The surface this binder covers is a stretch of β-sheet and its adjoining loops on a CYTH domain-containing protein from an unclassified Nitrospirota bacterium. The binder, an 83-residue miniprotein, lays two helices across it.

Target: MEIHQVEGFDPQRRSFNRNAEIHRSDQGLSGRFHYEGLRVETGTHFEVHLVMADLIERLQRLGFAQLRSRVNFKGSRYLAERHPWVDYQDPVAR

Starting design: QLAKSSGEEIDKEELAEYFKEDIKEFLERAGIPESEREDRLFDNLESKFDEIDYMVENGELSEKDAEAVKEELKSFVKELLAQ

Modelled complex:
């Protein structure tokens, strides 16, 4: 299981940082995200970056903005290496 | 439970410093009004506590070390807010 930080602005334009959990099953990878009673789950994908793209798109549709993510853990390698942020472009306005 | 340790146990002091750095980085991000700092910092802290609880559930951190890290983080946030 991997944990990725998700950071940005919520639909009320407040800054936030919360974790997304990447879960593995026999059928692939999926993501779970909780924030202030909101629960978001992705579909199943074969690659972590596809799970994250799915999650970010769902959050953007809910009004989250200026999102970026960063892997926190890969097993117990949490503290050995700090990974760079991945920035996601906000949707194009109409 | 606690009698079984993994060879992948997390160092509580490194964990506390890692989270303190994250909290400072979060606070420095643009867009947090002074009136919202307390609320946003405690919301961030809750996220760190959830992550710590997960480490305990997976046997990567003892309950005693988890409590120590949580207390240190609470003190750190209180110091930031007292400024």
């Amino acid at each position: 299981m991997e944990i990725h930080q998700v950071e940005g602005f919520d639909p009320q334009r407040r800054s936030f940082n919360r974790n997304a959990e990447i879960h593995r099953s026999d059928q692939g990878l999926s993501g779970r995200f909780h924030y202030e009673g909101l629960r978001v789950e992705t579909g199943t994908h074969f690659e972590v970056h596809l799970v994250m793209a799915d999650l970010i798109e769902r959050l953007q549709r809910l009004g989250f903005a200026q999102l970026r993510s960063r892997v926190n853990f890969k097993g117990s390698r949490y503290l050995a290496e700090r990974h760079p942020w991945v920035d996601y472009q906000d949707p194009v306005a109409r | 439970q606690l009698a079984k340790s993994s060879g992948e146990e997390i160092d509580k002091e490194e964990l506390a410093e890692y989270f303190k750095e994250d909290i400072k980085e979060f606070l420095e991000r643009a867009g947090i009004p002074e009136s919202e700092r307390e609320d946003r910092l405690f919301d961030n802290l809750e996220s760190k506590f959830d992550e710590i609880d997960y480490m305990v559930e997976n046997g990567e951190l003892s309950e005693k070390d988890a409590e120590a890290v949580k207390e240190e983080l609470k003190s750190f946030v209180k110091e930031l807010l007292a400024q």

The structures here are computed, and every effect on binding is a prediction rather than a measurement. Each round makes a few substitutions in the binder and is compared with the working design, the best one up to that point.

The predicted effect of R29→T/N44→H, the first round, is that binding gets weaker. In the starting design R29, on helix 1, forms a salt bridge with target E7 and hydrogen-bonds to the backbone of Q66, while N44 on helix 2 only grazes target N17. Threonine has neither the reach nor the charge of arginine, which may be the cost, but the variant cannot be placed reliably enough to tell.

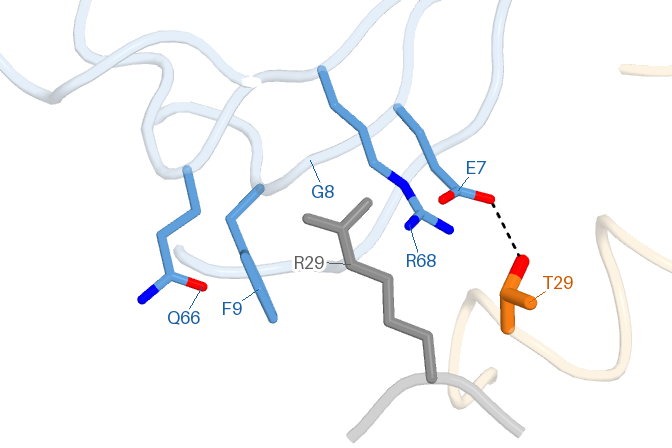
R29→T near target E7, Q66 and R68, with the old side chain gray, the new one orange and target residues blue. Only one of the repeated predictions is pictured each time, with dashes for its possible hydrogen bonds; the text follows the consensus of the predictions, so the two can differ.

Scored against the target, R29→A/R40→F/E51→Q shows a large loss in predicted affinity. Besides R29, this removes helix 2's R40, which pairs with target E36 and hydrogen-bonds to Y35 and the S15 backbone, and neutralizes E51, which hydrogen-bonds to target N19 and N72. Losing both arginines is a plausible cause, though again no trustworthy pose emerges.

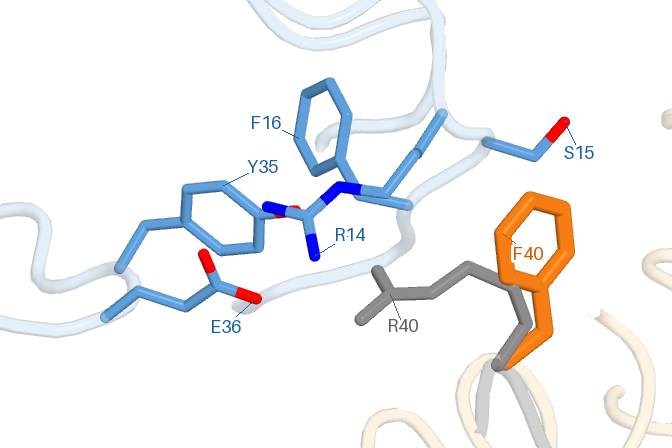
R40→F, laid onto the earlier design's pose, beside target R14, S15, Y35 and E36.

For E8→D/Y18→T/D43→H, the computed outcome is a loss. Y18 on helix 1 hydrogen-bonds to target N72 and rests against L79 and R82, D43 on helix 2 pairs with target R18, and the loop residue E8 only skims S76. Both the ring and that acid are gone, and with the variant's placement uncertain, neither can be singled out.

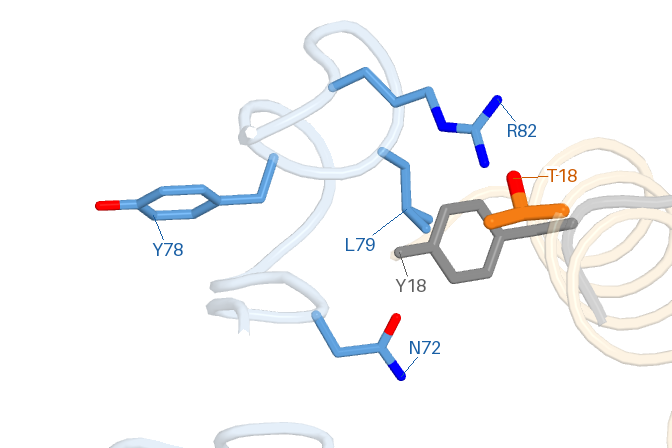
Y18→T among target N72, Y78, L79 and R82.

With D22→H/D39→I in place, modelled binding is much weaker. D39 on helix 2 hardly reaches target R14, but D22 on helix 1 bridges target R70 and R82 and hydrogen-bonds to Q5. Histidine is a poor substitute for a carboxylate between two arginines, so I suspect position 22, without a dependable structure to confirm it. The starting design is still the working design.

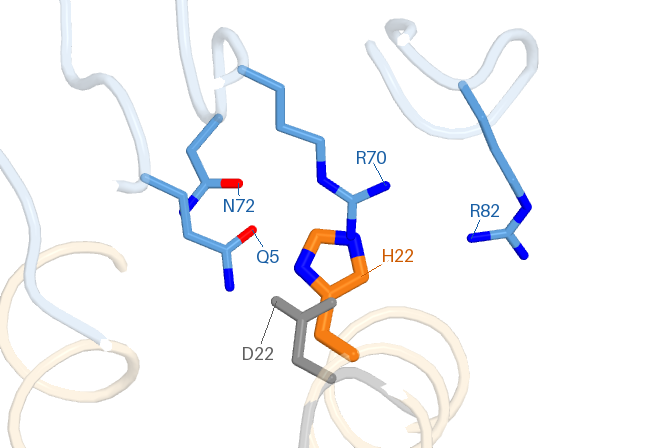
D22→H beside target Q5, R70 and R82.

Next comes Y18→N/E60→Q, and the prediction is a gain of affinity. N18 gives up the tyrosine's contacts and hydrogen-bonds instead to target Y78 and the backbone of A80. In the loop after helix 2, E60 had no stable contact, whereas Q60 hydrogen-bonds to the backbone of target S76. Both amides can donate hydrogen bonds, which seems to suit this target loop, and the ring at 18 is evidently dispensable. This becomes the working design.

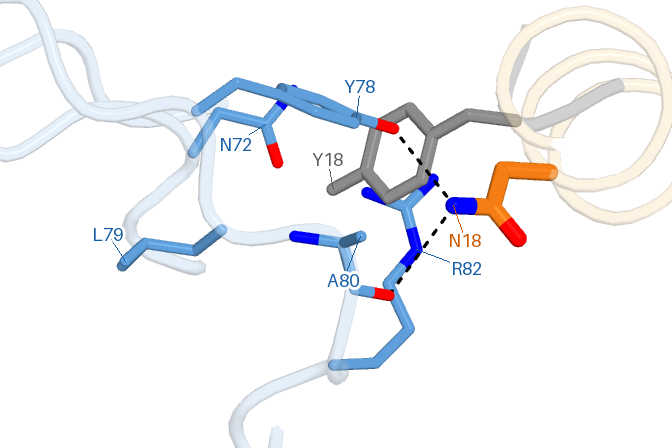
Y18→N with target N72, Y78, L79, A80 and R82.

The predicted effect of A30→G/S47→T/E51→L is that binding gets stronger. On helix 2, T47 keeps the serine's hydrogen bonds to target N17 and N19 and adds packing against N17 and R18. L51 trades the glutamate's hydrogen bond to target N72 for contact with I3, while still touching N19. A leucine probably suits this partly nonpolar patch better than a carboxylate that must shed water. G30 stays at the margin near target F9. The credit cannot be divided, and all three are carried forward.

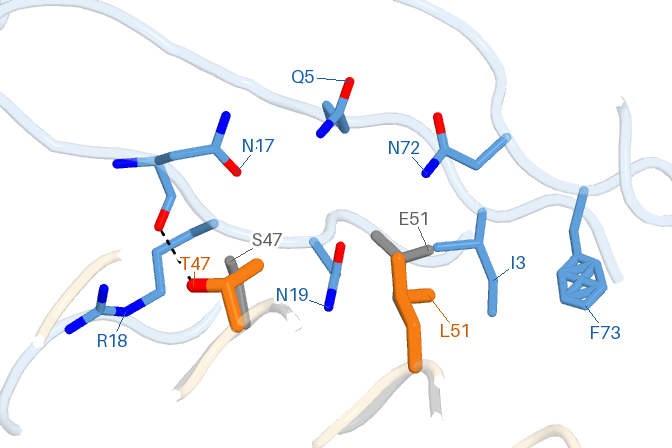
E51→L and S47→T against target I3, N17, R18, N19, N72 and F73.

Variant A3→N/I10→V/M55→I shows essentially no change in predicted affinity. Position 3 has no lasting contact either way. V10, in the loop before helix 1, still packs on target Y78, and I55 on helix 2 covers F73 and Y78 as methionine did. These aromatic residues appear to accept more than one aliphatic partner. The working design stays as it is.

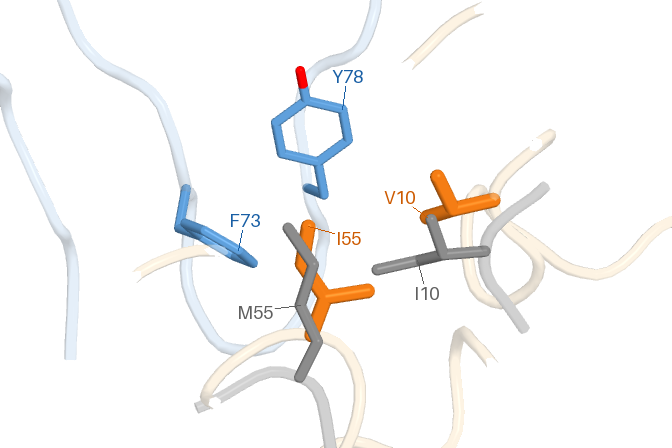
M55→I and I10→V against target F73 and Y78.

The computed outcome for K48→N/L51→M/Y54→R, all on helix 2, is a loss. M51 shifts from target I3 and N19 toward N72 and F73. R54 keeps the tyrosine's contacts with target I3 and F73 and gains a salt bridge with target E21, but lets go of M1. Position 48 remains peripheral. The new ion pair apparently does not repay the disturbed nonpolar packing, and binder E25 also loses its bridge to target R70.

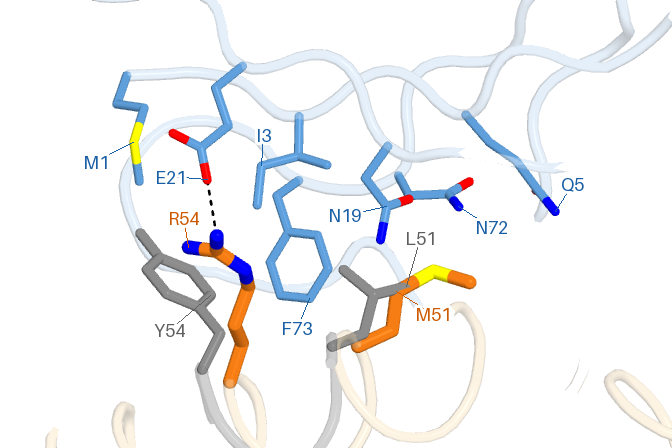
Y54→R and L51→M near target M1, I3, E21, N72 and F73.

With G7→A/E25→F/T47→F in place, binding is expected to be far weaker. E25 on helix 1 had bridged target R70 and R82 and hydrogen-bonded to W85, whereas F25 merely leans on E7 and R68. Binder D22 loses target R82 as well. F47 lies over target N17, R18 and N19 without the threonine's hydrogen bonds, and position 7 still just brushes S76. Both rings replace specific polar pairing with packing, which looks like a bad exchange here.

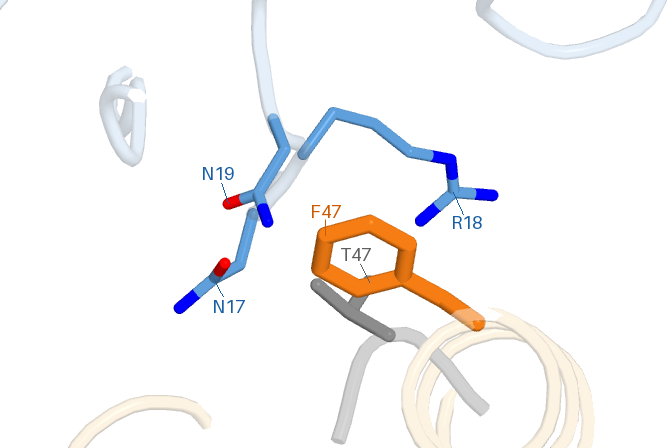
T47→F over target N17, R18 and N19.

For F19→L/E36→M/D50→E, the prediction is a gain of affinity. The binder's E36, on helix 2, was only loosely associated with target R14, and M36 now packs against it, as a flexible nonpolar chain can along an arginine's stem. L19 on helix 1 and E50 on helix 2 remain marginal to target Y78 and N19, respectively. The methionine makes the only evident new contact, though it is not tested alone. All three enter the working design.

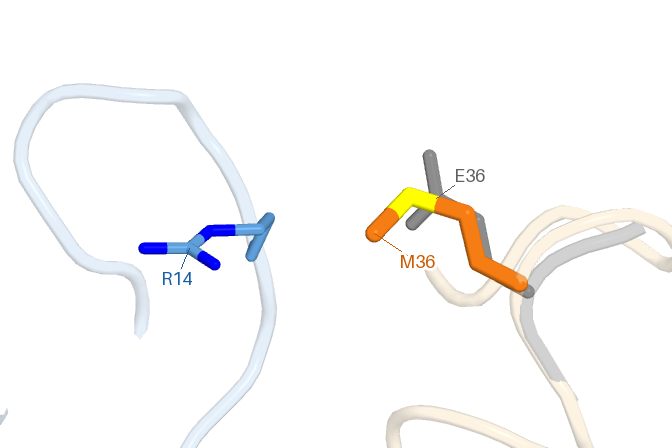
E36→M beside target R14.

With E14→D/F26→E, both on helix 1, binding is predicted to get much weaker. The shorter D14 no longer reaches target A80. F26 had spread across target E7, S15, F16 and N17, and E26 retains only part of that footprint while adding a salt bridge with R18. Meanwhile binder E25 loses both of its arginine partners. I read the phenylalanine as a seat for the helix that a new ion pair cannot replace.

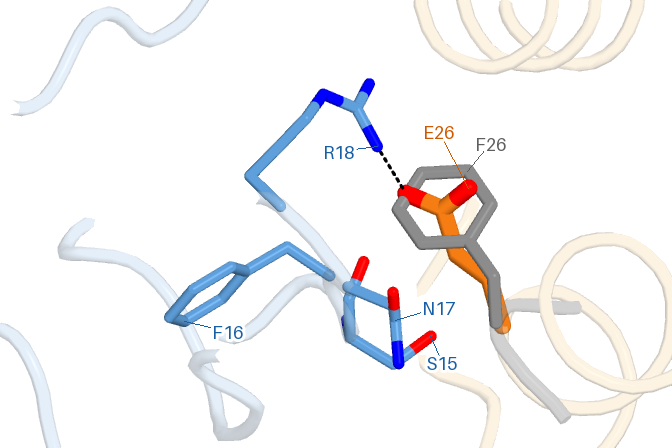
F26→E with target S15, F16, N17 and R18, the old binder laid onto the new pose.

Scored against the target, R29→Y/T47→N gives a loss in modelled affinity. Y29 preserves the hydrogen bond to the target's Q66 backbone and the packing on R68, but has no charge to offer E7. N47 still hydrogen-bonds to target N17 and N19 and touches R18, while the nearby binder L51 slips off I3. The missing salt bridge may matter more than relief from the like charge of R68, although position 47 could contribute too.

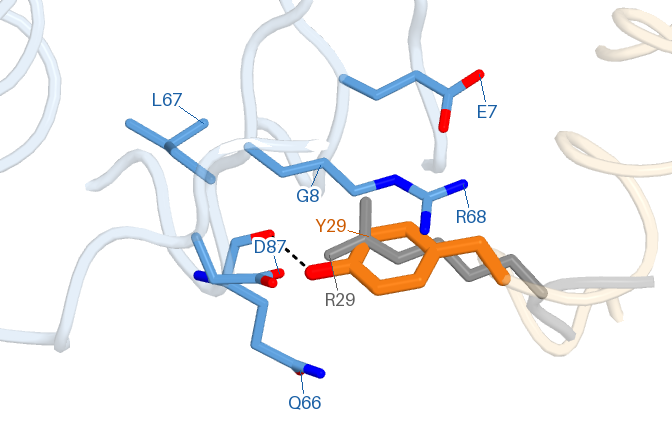
R29→Y near target E7, Q66 and R68.

Against the working design, the predicted outcome for R40→H/Q60→W is a large loss. H40 still packs on target R14 and hydrogen-bonds to the S15 backbone, but the salt bridge with target E36 is gone. W60 lies on target G75 and S76, giving up the glutamine's hydrogen bond to the S76 backbone and its contact with F73. Each substitution removes a polar anchor, and either could account for the drop.

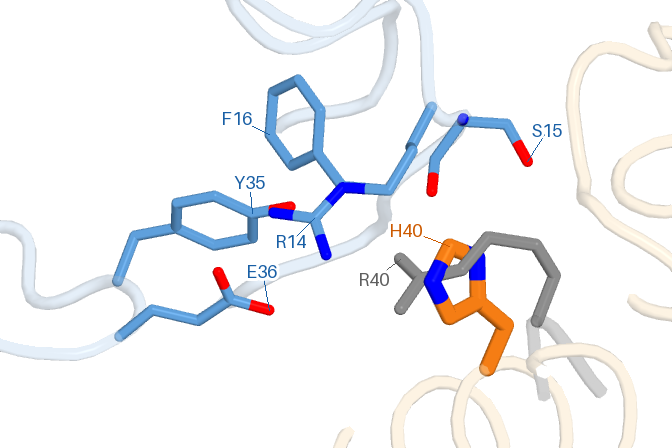
R40→H beside target R14, S15, Y35 and E36.

With E25→Y/M36→L/K48→E in place, computed binding is far weaker. L36 packs on target R14 as methionine did, and position 48 still scarcely meets Q5 and N17. The conspicuous change is Y25, which turns to target R68 and abandons R70, R82 and W85. As with phenylalanine, a neutral ring leaves those arginines one acidic partner short, and that is my likeliest explanation.

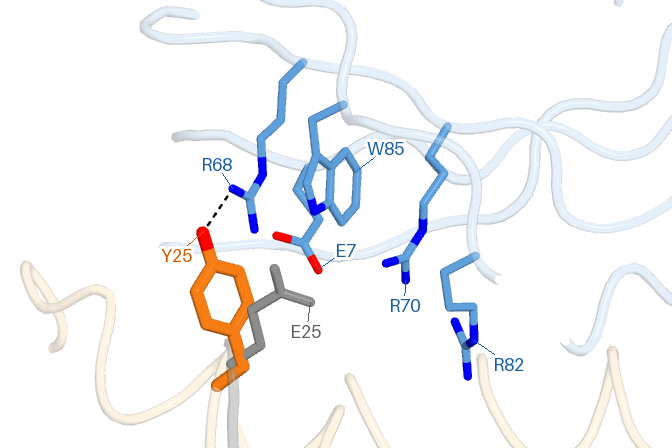
E25→Y among target R68, R70, R82 and W85.

For E25→K/R29→Y/I32→F, the prediction is a large loss of affinity. K25 finds no stable partner, as one would expect of a positive charge facing arginines. Y29 this time settles on target F9, without the arginine's links to E7 and Q66. F32, in the loop between the helices, touches target S15 just as isoleucine did. The damage probably comes from stripping helix 1 of salt bridges at two positions.

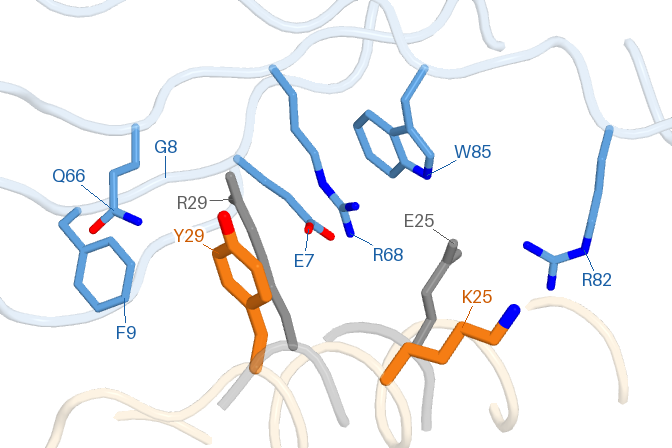
R29→Y and E25→K near target E7, F9, Q66, R68, R82 and W85.

The expected effect of I10→L/G31→N/E50→R is that binding gets much weaker. L10 still packs on target Y78, while N31 and R50 lose only faint contacts with F9 and N19. Elsewhere, binder I32 leaves target S15, E25 stops packing on W85, and T47 loses its backbone hydrogen bond to N19. These small changes do not really explain so large a drop. The loop may need glycine's flexibility at 31, or R50 may be repelled by the target's arginines, but both ideas are conjecture.

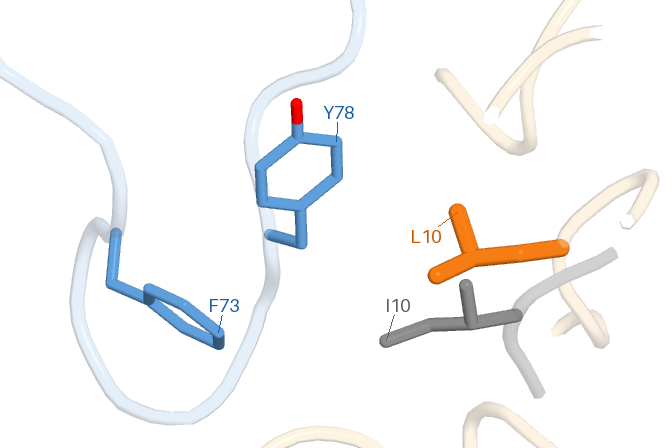
I10→L beside target F73 and Y78.

The best design overall is therefore the one from round ten, carrying Y18→N/F19→L/A30→G/E36→M/S47→T/D50→E/E51→L/E60→Q. It is predicted to bind far better than the starting design, and its interface is modelled with confidence.

Final design: QLAKSSGEEIDKEELAENLKEDIKEFLERGGIPESMREDRLFDNLETKFELIDYMVENGQLSEKDAEAVKEELKSFVKELLAQ

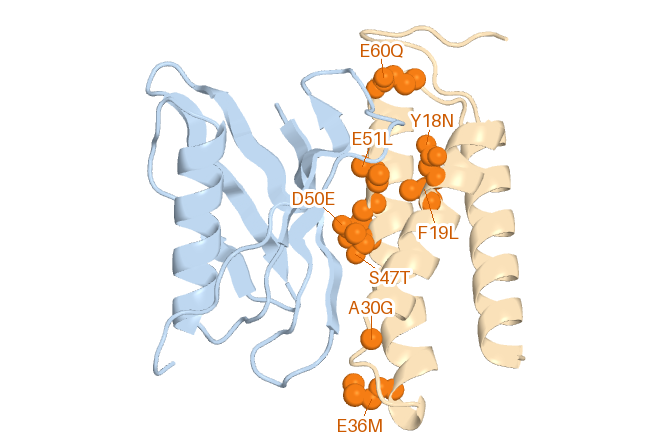
The final complex, with the target pale blue, the binder pale orange and the side chains that differ from the start as orange spheres.

Bearing in mind that every substitution was judged in company, the predictions favor a binder that matches this target's charges closely. On helix 1 that means acids at 22 and 25 for target R70 and R82, phenylalanine at 26 over S15 to N17, and arginine at 29 for E7. On helix 2 it means arginine at 40 for target E36, aspartate at 43 for R18, and threonine at 47 along N17 to N19.

Around those anchors, the predictions favor leucine at 51 and tyrosine at 54 over target I3 and F73, aliphatic residues at 10 and 55 against Y78, methionine at 36 beside R14, and amides at 18 and 60 for the backbone of A80 and S76. They argue against swapping the charged anchors for rings or opposite charges, putting bulky aromatics at 47 or 60, and giving up the packing at 26 or 54 for an extra salt bridge.